# A nanobody against an XRE family transcriptional regulator from Conexibacter

Target sequence: MGTRTLDRRRLDSPHRNPLLERFGLAARRLREERGLTRDAVGVASGLSPVYIGNIERGEVNPTLLTQTRLATGLGIPLDALVAAAFGDDERDR

Starting nanobody, numbered sequentially along the chain: QVQLQESGGGLVQAGGSLRLSCAASGNTFSTQPMGWYRQAPGKEREFVAAIWSNGITVYADSVKGRFTISRDNAKNTVYLQMNSLKPEDTAVYYCASINGLYWGQGTQVTVSS

Structure prediction before any mutation:
Amino acid sequence: MGTRTLDRRRLDSPHRNPLLERFGLAARRLREERGLTRDAVGVASGLSPVYIGNIERGEVNPTLLTQTRLATGLGIPLDALVAAAFGDDERDR
Amino acid sequence: QVQLQESGGGLVQAGGSLRLSCAASGNTFSTQPMGWYRQAPGKEREFVAAIWSNGITVYADSVKGRFTISRDNAKNTVYLQMNSLKPEDTAVYYCASINGLYWGQGTQVTVSS
């Protein structure tokens, strides 16, 4: 049995989690609206800029604590970040 | 519910210094991350510096090492100490809350070469 192929790590994966993508897009939009780089949000949140980029692209599933740190770095409470990401999802049903 | 008033702008020669002040009214200042933005003629408004209530500061790369942001929560005031000024720093400087809800009227800084 050989070493597992890491195809689940490829950026061209055929399936992405739409919740993570939607969360990441909202976080990126809020950051850009504030004129902040990922580096600046990283300093304010305690998250690395690379990890913030991974979140923004929907490539990682951030923990509740990570989401809270990110919201702090964006200058808003967590419920506002979650509302920016998912506020319209429930109306689509 | 929050009003912001900038002061301390003016004309200065390159290499000089200025200190901007931002007085805030209202009870929510001590919990708000506050910052400075600037807008040069014909350019978009850009981030300069910010300070969180716990004292963490961030800076745009163009001002790191030259500008210092600070806050005095007892006086509801944010400061921007600007040293080693360059003509490129010429702009209207705005105090703002980082959540984007509250903005001052701006103070002009002009740096002559």

All structures and changes in binding described here are a computer model's predictions, not measurements.

## The CDR loops

What do p.Gln32Asn in the binder's CDR1 and p.Ser53Pro in its CDR2 do together?

Result: The modelled interaction gets stronger, and this mutant becomes the current lead. Neither position holds a steady contact before or after, so contacts do not explain the gain. Proline may stiffen CDR2, but the two substitutions cannot be judged separately.

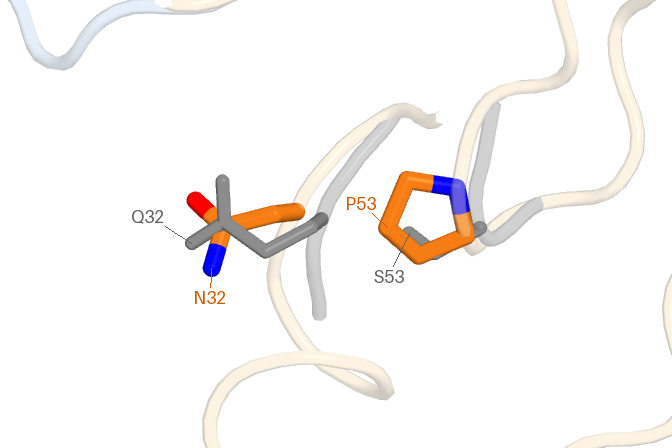
p.Gln32Asn and p.Ser53Pro, with no target residue near enough to draw; close-ups show old side chains gray, new ones orange and target residues blue. Throughout, dashed lines are the polar contacts of just the one model drawn; the text goes by what most predictions agree on, which may be fewer bonds.

What follows from p.Pro33Leu in CDR1 with p.Ile98Phe in CDR3?

Result: The mutant badly underperforms in silico. In the lead, Pro33 rests on the target's Gly75, while Ile98 lies against target Arg34 and hydrogen-bonds to it through its own backbone. With both side chains enlarged, the model cannot place the binder reliably, perhaps because of crowding.

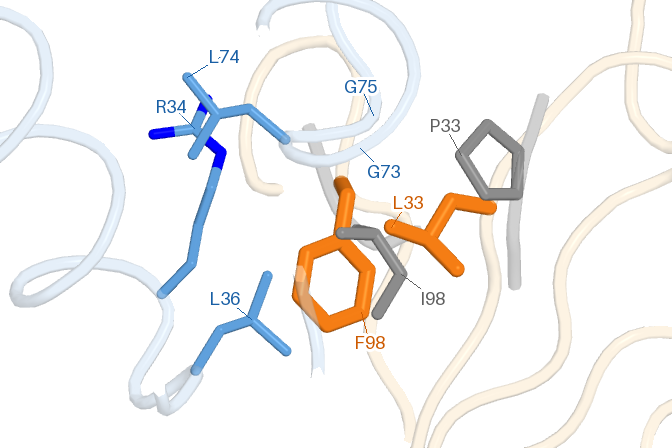
p.Pro33Leu and p.Ile98Phe near target Arg34, Leu36 and Gly75.

How does p.Trp52Gln fare alongside p.Asn99Ser?

Result: The modelled interaction gets much weaker. Trp52 in CDR2 covers target Ala44 and Gly73 and hydrogen-bonds to the backbone of target Thr72, while the backbone of Asn99 in CDR3 bonds to target Arg34. No dependable complex emerges for the mutant. Glutamine lacks tryptophan's broad ring, a plausible cost, though either substitution could be responsible.

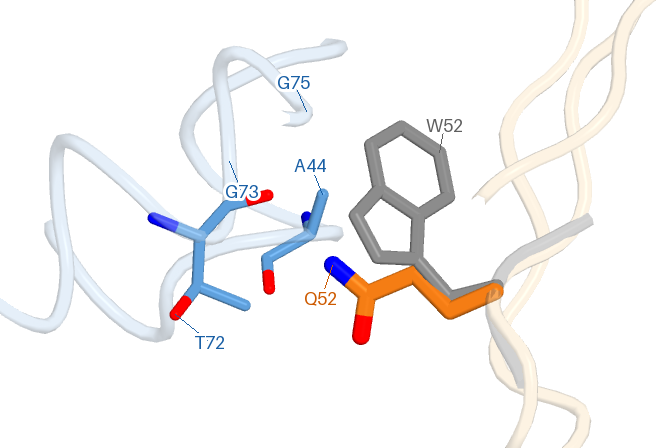
p.Trp52Gln laid onto the earlier pose, with target Ala44, Thr72 and Gly73.

## Around the target's Val43 and Arg34

What happens with p.Thr57Phe and p.Asn99Asp?

Result: This pair falls far below the current lead in silico. Thr57 in CDR2 only grazes target Val43, and Asn99 makes its backbone bond to target Arg34. Aspartate might seem a natural partner for arginine, yet the mutant's placement is uncertain. The new charge, the bulky ring or both may be at fault.

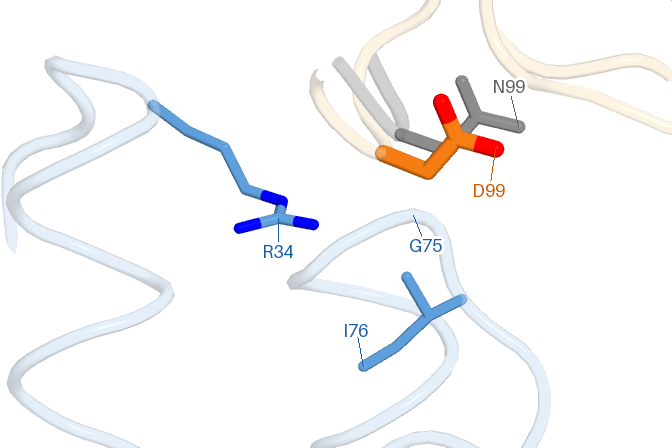
p.Asn99Asp with target Arg34, Gly75 and Ile76.

What is the effect of trimming two side chains, with p.Val58Gly and p.Ile98Val?

Result: Predicted binding weakens sharply. Val58 in CDR2 sits against Ala40 and Val43 on a target helix, and Ile98 against target Arg34. Both substitutions remove nonpolar surface, and glycine also loosens the backbone, which may be why no convincing arrangement is found.

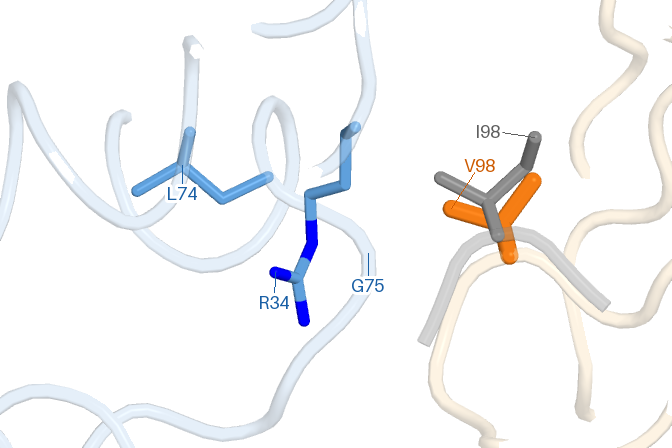
p.Ile98Val laid onto the earlier pose, with target Arg34, Leu74 and Gly75.

And p.Pro33Ser combined with p.Ile56Val?

Result: The modelled interaction is far weaker. Ser33 only brushes target Gly75, where proline sat firmly. In CDR2, Val56 keeps isoleucine's contact with target Val43 and adds target Ala44, so the visible loss is at position 33.

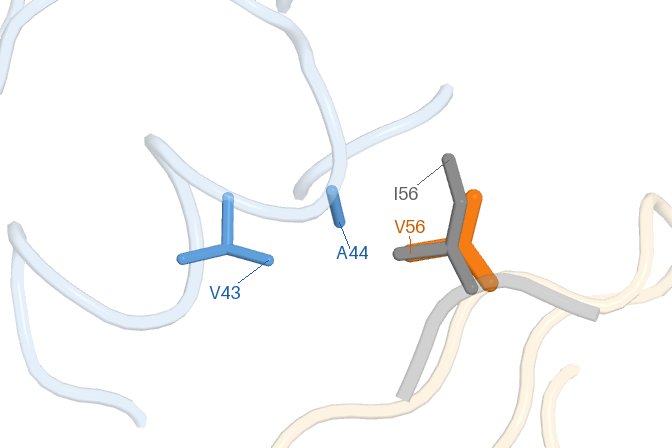
p.Ile56Val with target Val43 and Ala44.

How do two aromatic substitutions, p.Thr57Tyr and p.Ile98Trp, compare with the current lead?

Result: They underperform by a wide margin in silico. Thr57's light touch on target Val43 and Ile98's hold on target Arg34 give way to a complex the model cannot settle. One or both rings may be too large.

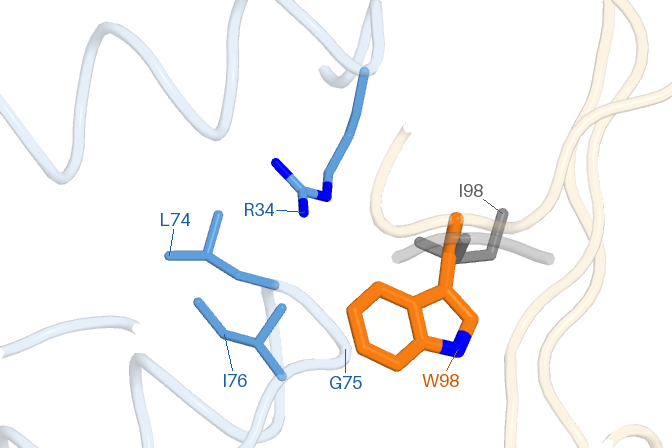
p.Ile98Trp with target Arg34, Leu74 and Gly75.

What does p.Asn99Leu do by itself?

Result: The modelled interaction gets much weaker, and the binder has no reliable position. Asn99 bonds to target Arg34 through its backbone, which leucine also has, so the contact alone does not explain this. Asparagine may help CDR3 adopt the turn that presents that backbone.

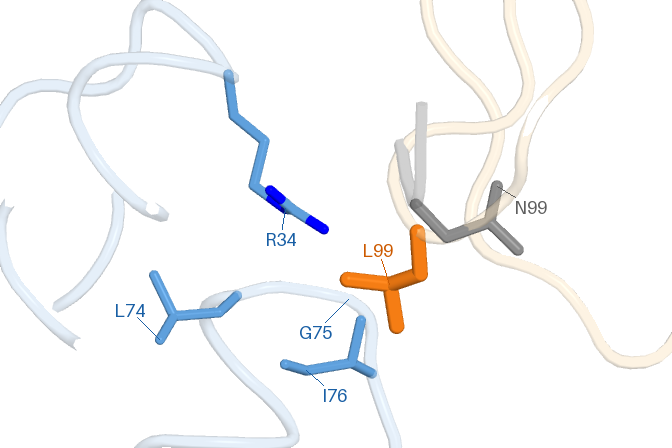
p.Asn99Leu laid onto the earlier pose, with target Arg34, Gly75 and Ile76.

## Beside the target's Gly75

What about p.Pro33Ser alone?

Result: It too underperforms heavily in silico. Pro33's contact with target Gly75 is replaced by an uncertain docking, so serine needs no help from Val56 to do harm. Its hydroxyl may be poorly suited to a spot that a nonpolar ring filled.

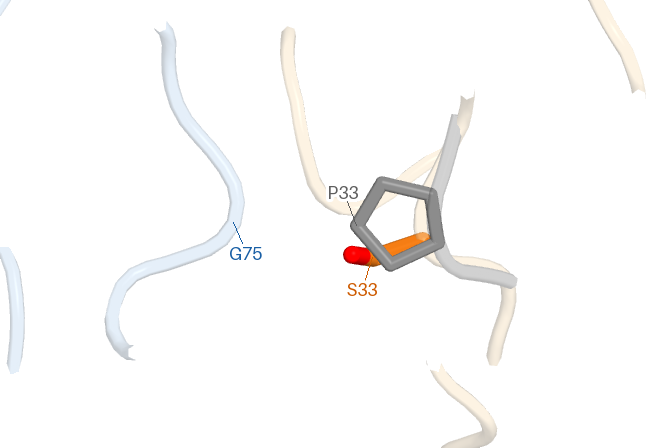
p.Pro33Ser with target Gly75.

Does the position of a side-chain branch matter, as in p.Ile98Leu?

Result: The mutant outperforms the current lead in silico and takes its place. Leu98 keeps the backbone hydrogen bond to target Arg34, but its side chain now lies on target Gly75 instead of Arg34. Neighbouring Asn99 trades its bond to Arg34 for a backbone-to-backbone bond with Gly75. Branching farther from the main chain probably lets CDR3 settle against this target loop, where glycine leaves the backbone accessible.

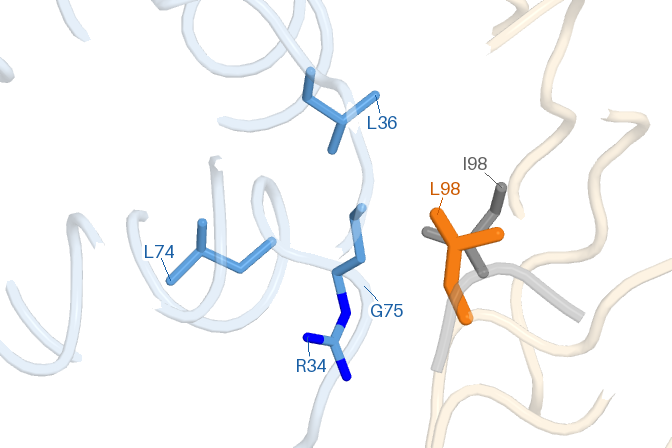
p.Ile98Leu with target Arg34, Leu36 and Gly75.

What comes of two CDR1 substitutions, p.Phe29Ser and p.Pro33Ile?

Result: The modelled interaction weakens greatly, with no trustworthy placement. Phe29 has no lasting target contact, though it may support the loop from within. Pro33 meets target Gly75, where isoleucine, like leucine earlier, may be too bulky. Neither has been tested alone.

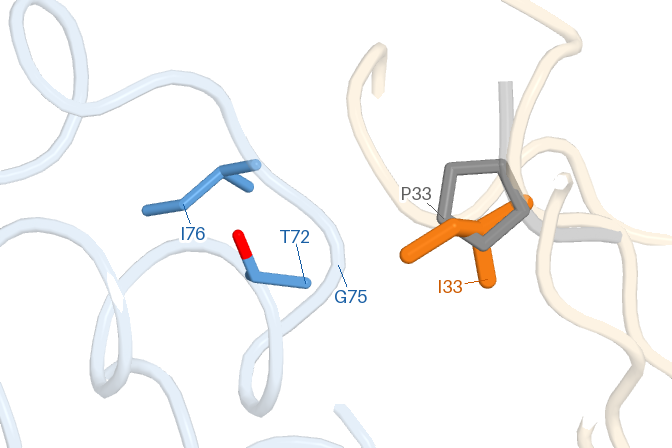
p.Pro33Ile laid onto the earlier pose, with target Thr72, Gly75 and Ile76.

How does CDR3 respond to p.Leu98Pro?

Result: Predicted binding drops steeply. Leu98 offers its backbone to target Arg34 and its side chain to target Gly75, and the proline mutant finds no clear fit. Proline lacks an amide hydrogen, restricts the backbone and has less reach, so it could disturb both contacts.

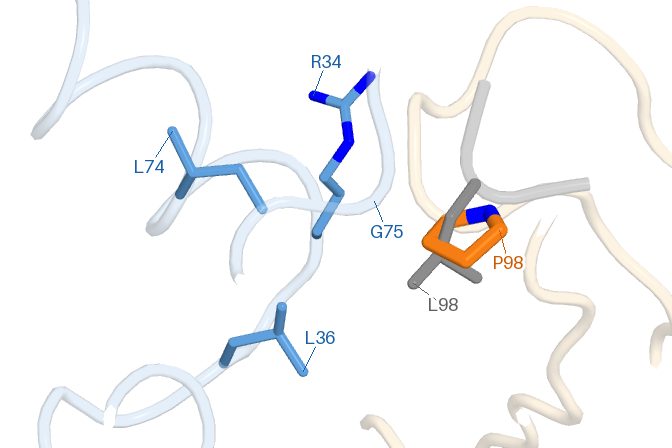
p.Leu98Pro laid onto the earlier pose, with target Arg34 and Gly75.

What if CDR3 carries p.Leu98His and p.Leu101Tyr?

Result: In silico, the mutant trails the current lead badly. Leu98 meets target Arg34 and Gly75, and Leu101 lies along target Glu33 and Arg34. With rigid, more polar rings replacing both leucines, the complex becomes doubtful, and the blame cannot be divided.

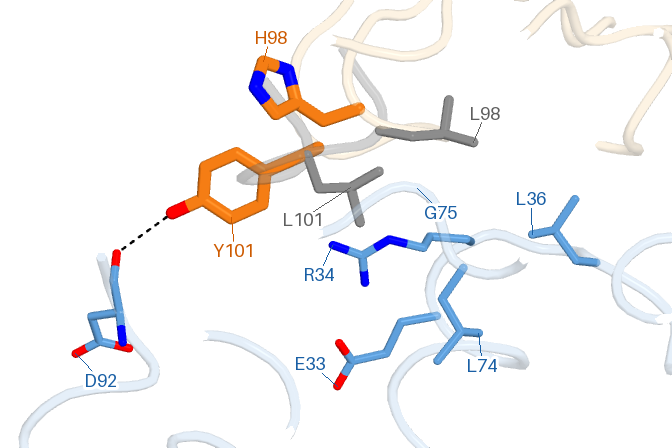
p.Leu98His and p.Leu101Tyr with target Glu33, Arg34 and Gly75.

## The target's helices and the adjoining loop

Where do p.Val58Ile and p.Asn99Gly leave the design?

Result: The modelled interaction is much weaker. Ile58 touches target Ala40 and Val43 just as valine did. Gly99, however, bonds through its backbone to target Arg34 rather than Gly75, and Leu98 leaves Gly75 as well. This undoes the arrangement that came with Leu98, suggesting, without proving, that a more flexible CDR3 is the problem.

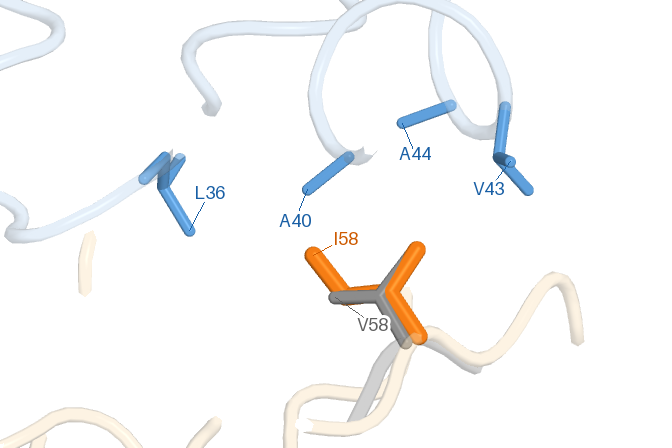
p.Val58Ile with target Ala40, Val43 and Ala44.

What do p.Pro33Ala and p.Thr57Ser bring?

Result: The modelled interaction gets stronger, and both substitutions pass into the current lead. Ala33 touches target Gly75 more lightly than proline did, Ser57 skims target Val43 as threonine did, and Trp52 gains contact with target Thr72. Smaller side chains may let the tryptophan settle closer, though neither can be credited alone. Unlike serine at position 33, alanine is small without being polar.

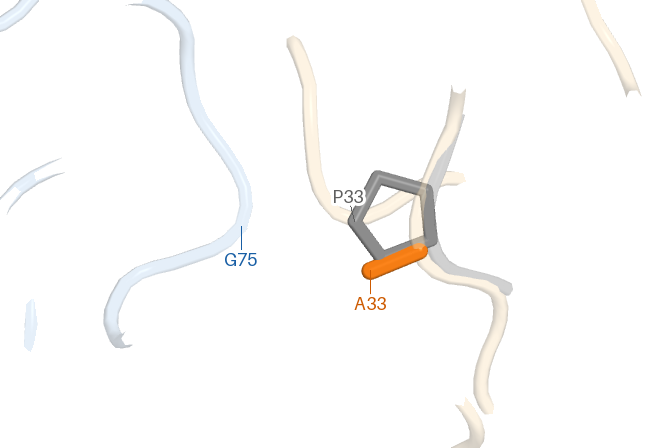
p.Pro33Ala with target Gly75.

How does p.Ile56Pro behave with p.Leu98Phe?

Result: The mutant underperforms severely in silico, despite several new contacts. Phe98 keeps the backbone bond and spreads over target Arg34, Leu36 and Gly75. Ala33 presses on Gly75 and forms a backbone bond with it, and Trp52 reaches Leu36.

However, Pro56 meets target Ala44 instead of Val43, Val58 also loses Val43, Trp52 stops resting on target Thr72, and Asn99 loses its bond to Gly75. The binder seems to shift, giving up contacts that matter more than those it gains.

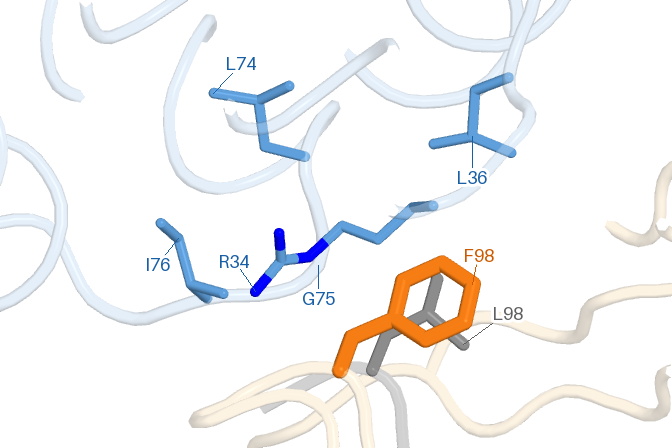
p.Leu98Phe with target Arg34, Leu36 and Gly75.

What changes with p.Trp52Tyr and p.Leu101Phe?

Result: Predicted binding is far weaker. Tyr52 still covers target Ala44, Thr72 and Gly73, but its hydrogen bond moves from the backbone of Thr72 to that of Gly73. Phe101 retains leucine's contacts with target Glu33 and Arg34. Such similar contacts explain little, although the smaller ring at 52 or the stiffer side chain at 101 may fit less closely.

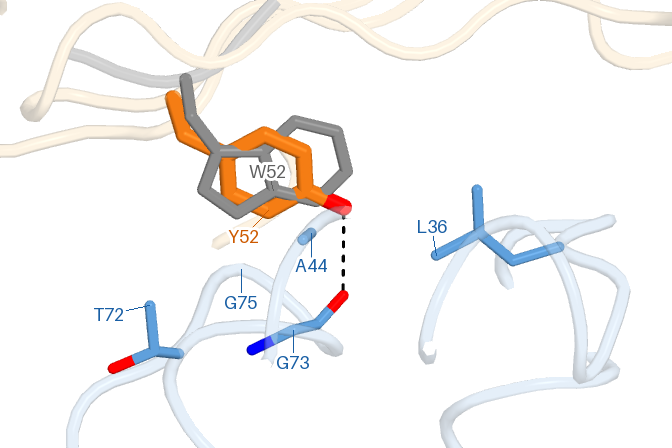
p.Trp52Tyr with target Ala44, Thr72 and Gly73.

What does a negative charge do in p.Leu101Glu?

Result: The modelled interaction gets much weaker. Leu101 lay against target Glu33 and Arg34, whereas Glu101 makes no persistent contact, not even a salt bridge to the arginine. Leucine probably uses the nonpolar stems of those side chains, and Glu33 may repel a second acid.

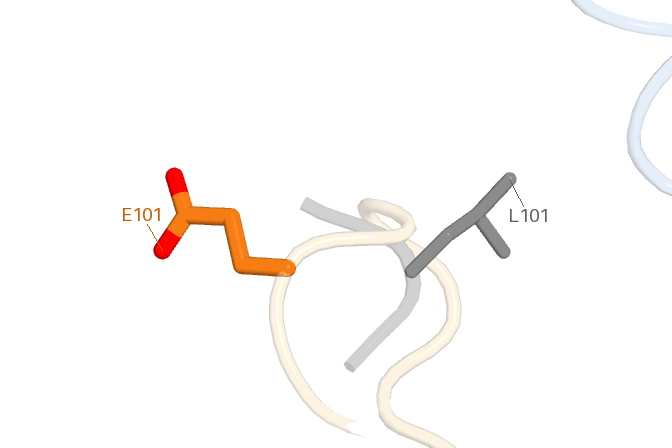
p.Leu101Glu, with the old binder laid onto the new pose and no target residue near enough to draw.

## What this target wants from a binder

The best design carries p.Gln32Asn, p.Pro33Ala, p.Ser53Pro, p.Thr57Ser and p.Ile98Leu. It far outperforms the starting nanobody in silico, and its interface is predicted with confidence.

Final sequence: QVQLQESGGGLVQAGGSLRLSCAASGNTFSTNAMGWYRQAPGKEREFVAAIWPNGISVYADSVKGRFTISRDNAKNTVYLQMNSLKPEDTAVYYCASLNGLYWGQGTQVTVSS

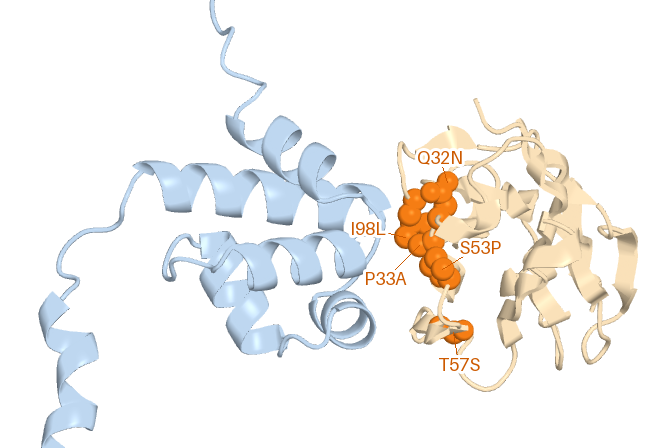
The final complex, with the target pale blue, the binder pale orange and side chains that differ from the start as orange spheres.

The predictions favor close nonpolar packing, secured by hydrogen bonds that involve backbone atoms. In CDR2, that means Trp52 over target Ala44, Thr72 and Gly73, with the aliphatic Ile56 and Val58 on the target helix around Ala40 and Val43. In CDR3, it means Leu98 bonded to target Arg34 and resting on Gly75, Asn99 paired with the Gly75 backbone, and Leu101 along target Glu33 and Arg34. Framework Tyr37 meets target Arg34, and Phe47 covers target Gly35 and Leu36, though neither was varied.

At the edges, the predictions favor a small nonpolar residue at binder position 33 and a small one at 57. Single substitutions argue against serine at 33, proline at 98, leucine at 99 and glutamate at 101. Paired substitutions warn, less conclusively, against bulk at 33, aromatic rings at 57, 98 or 101, glycine at 58 or 99, and replacing Trp52.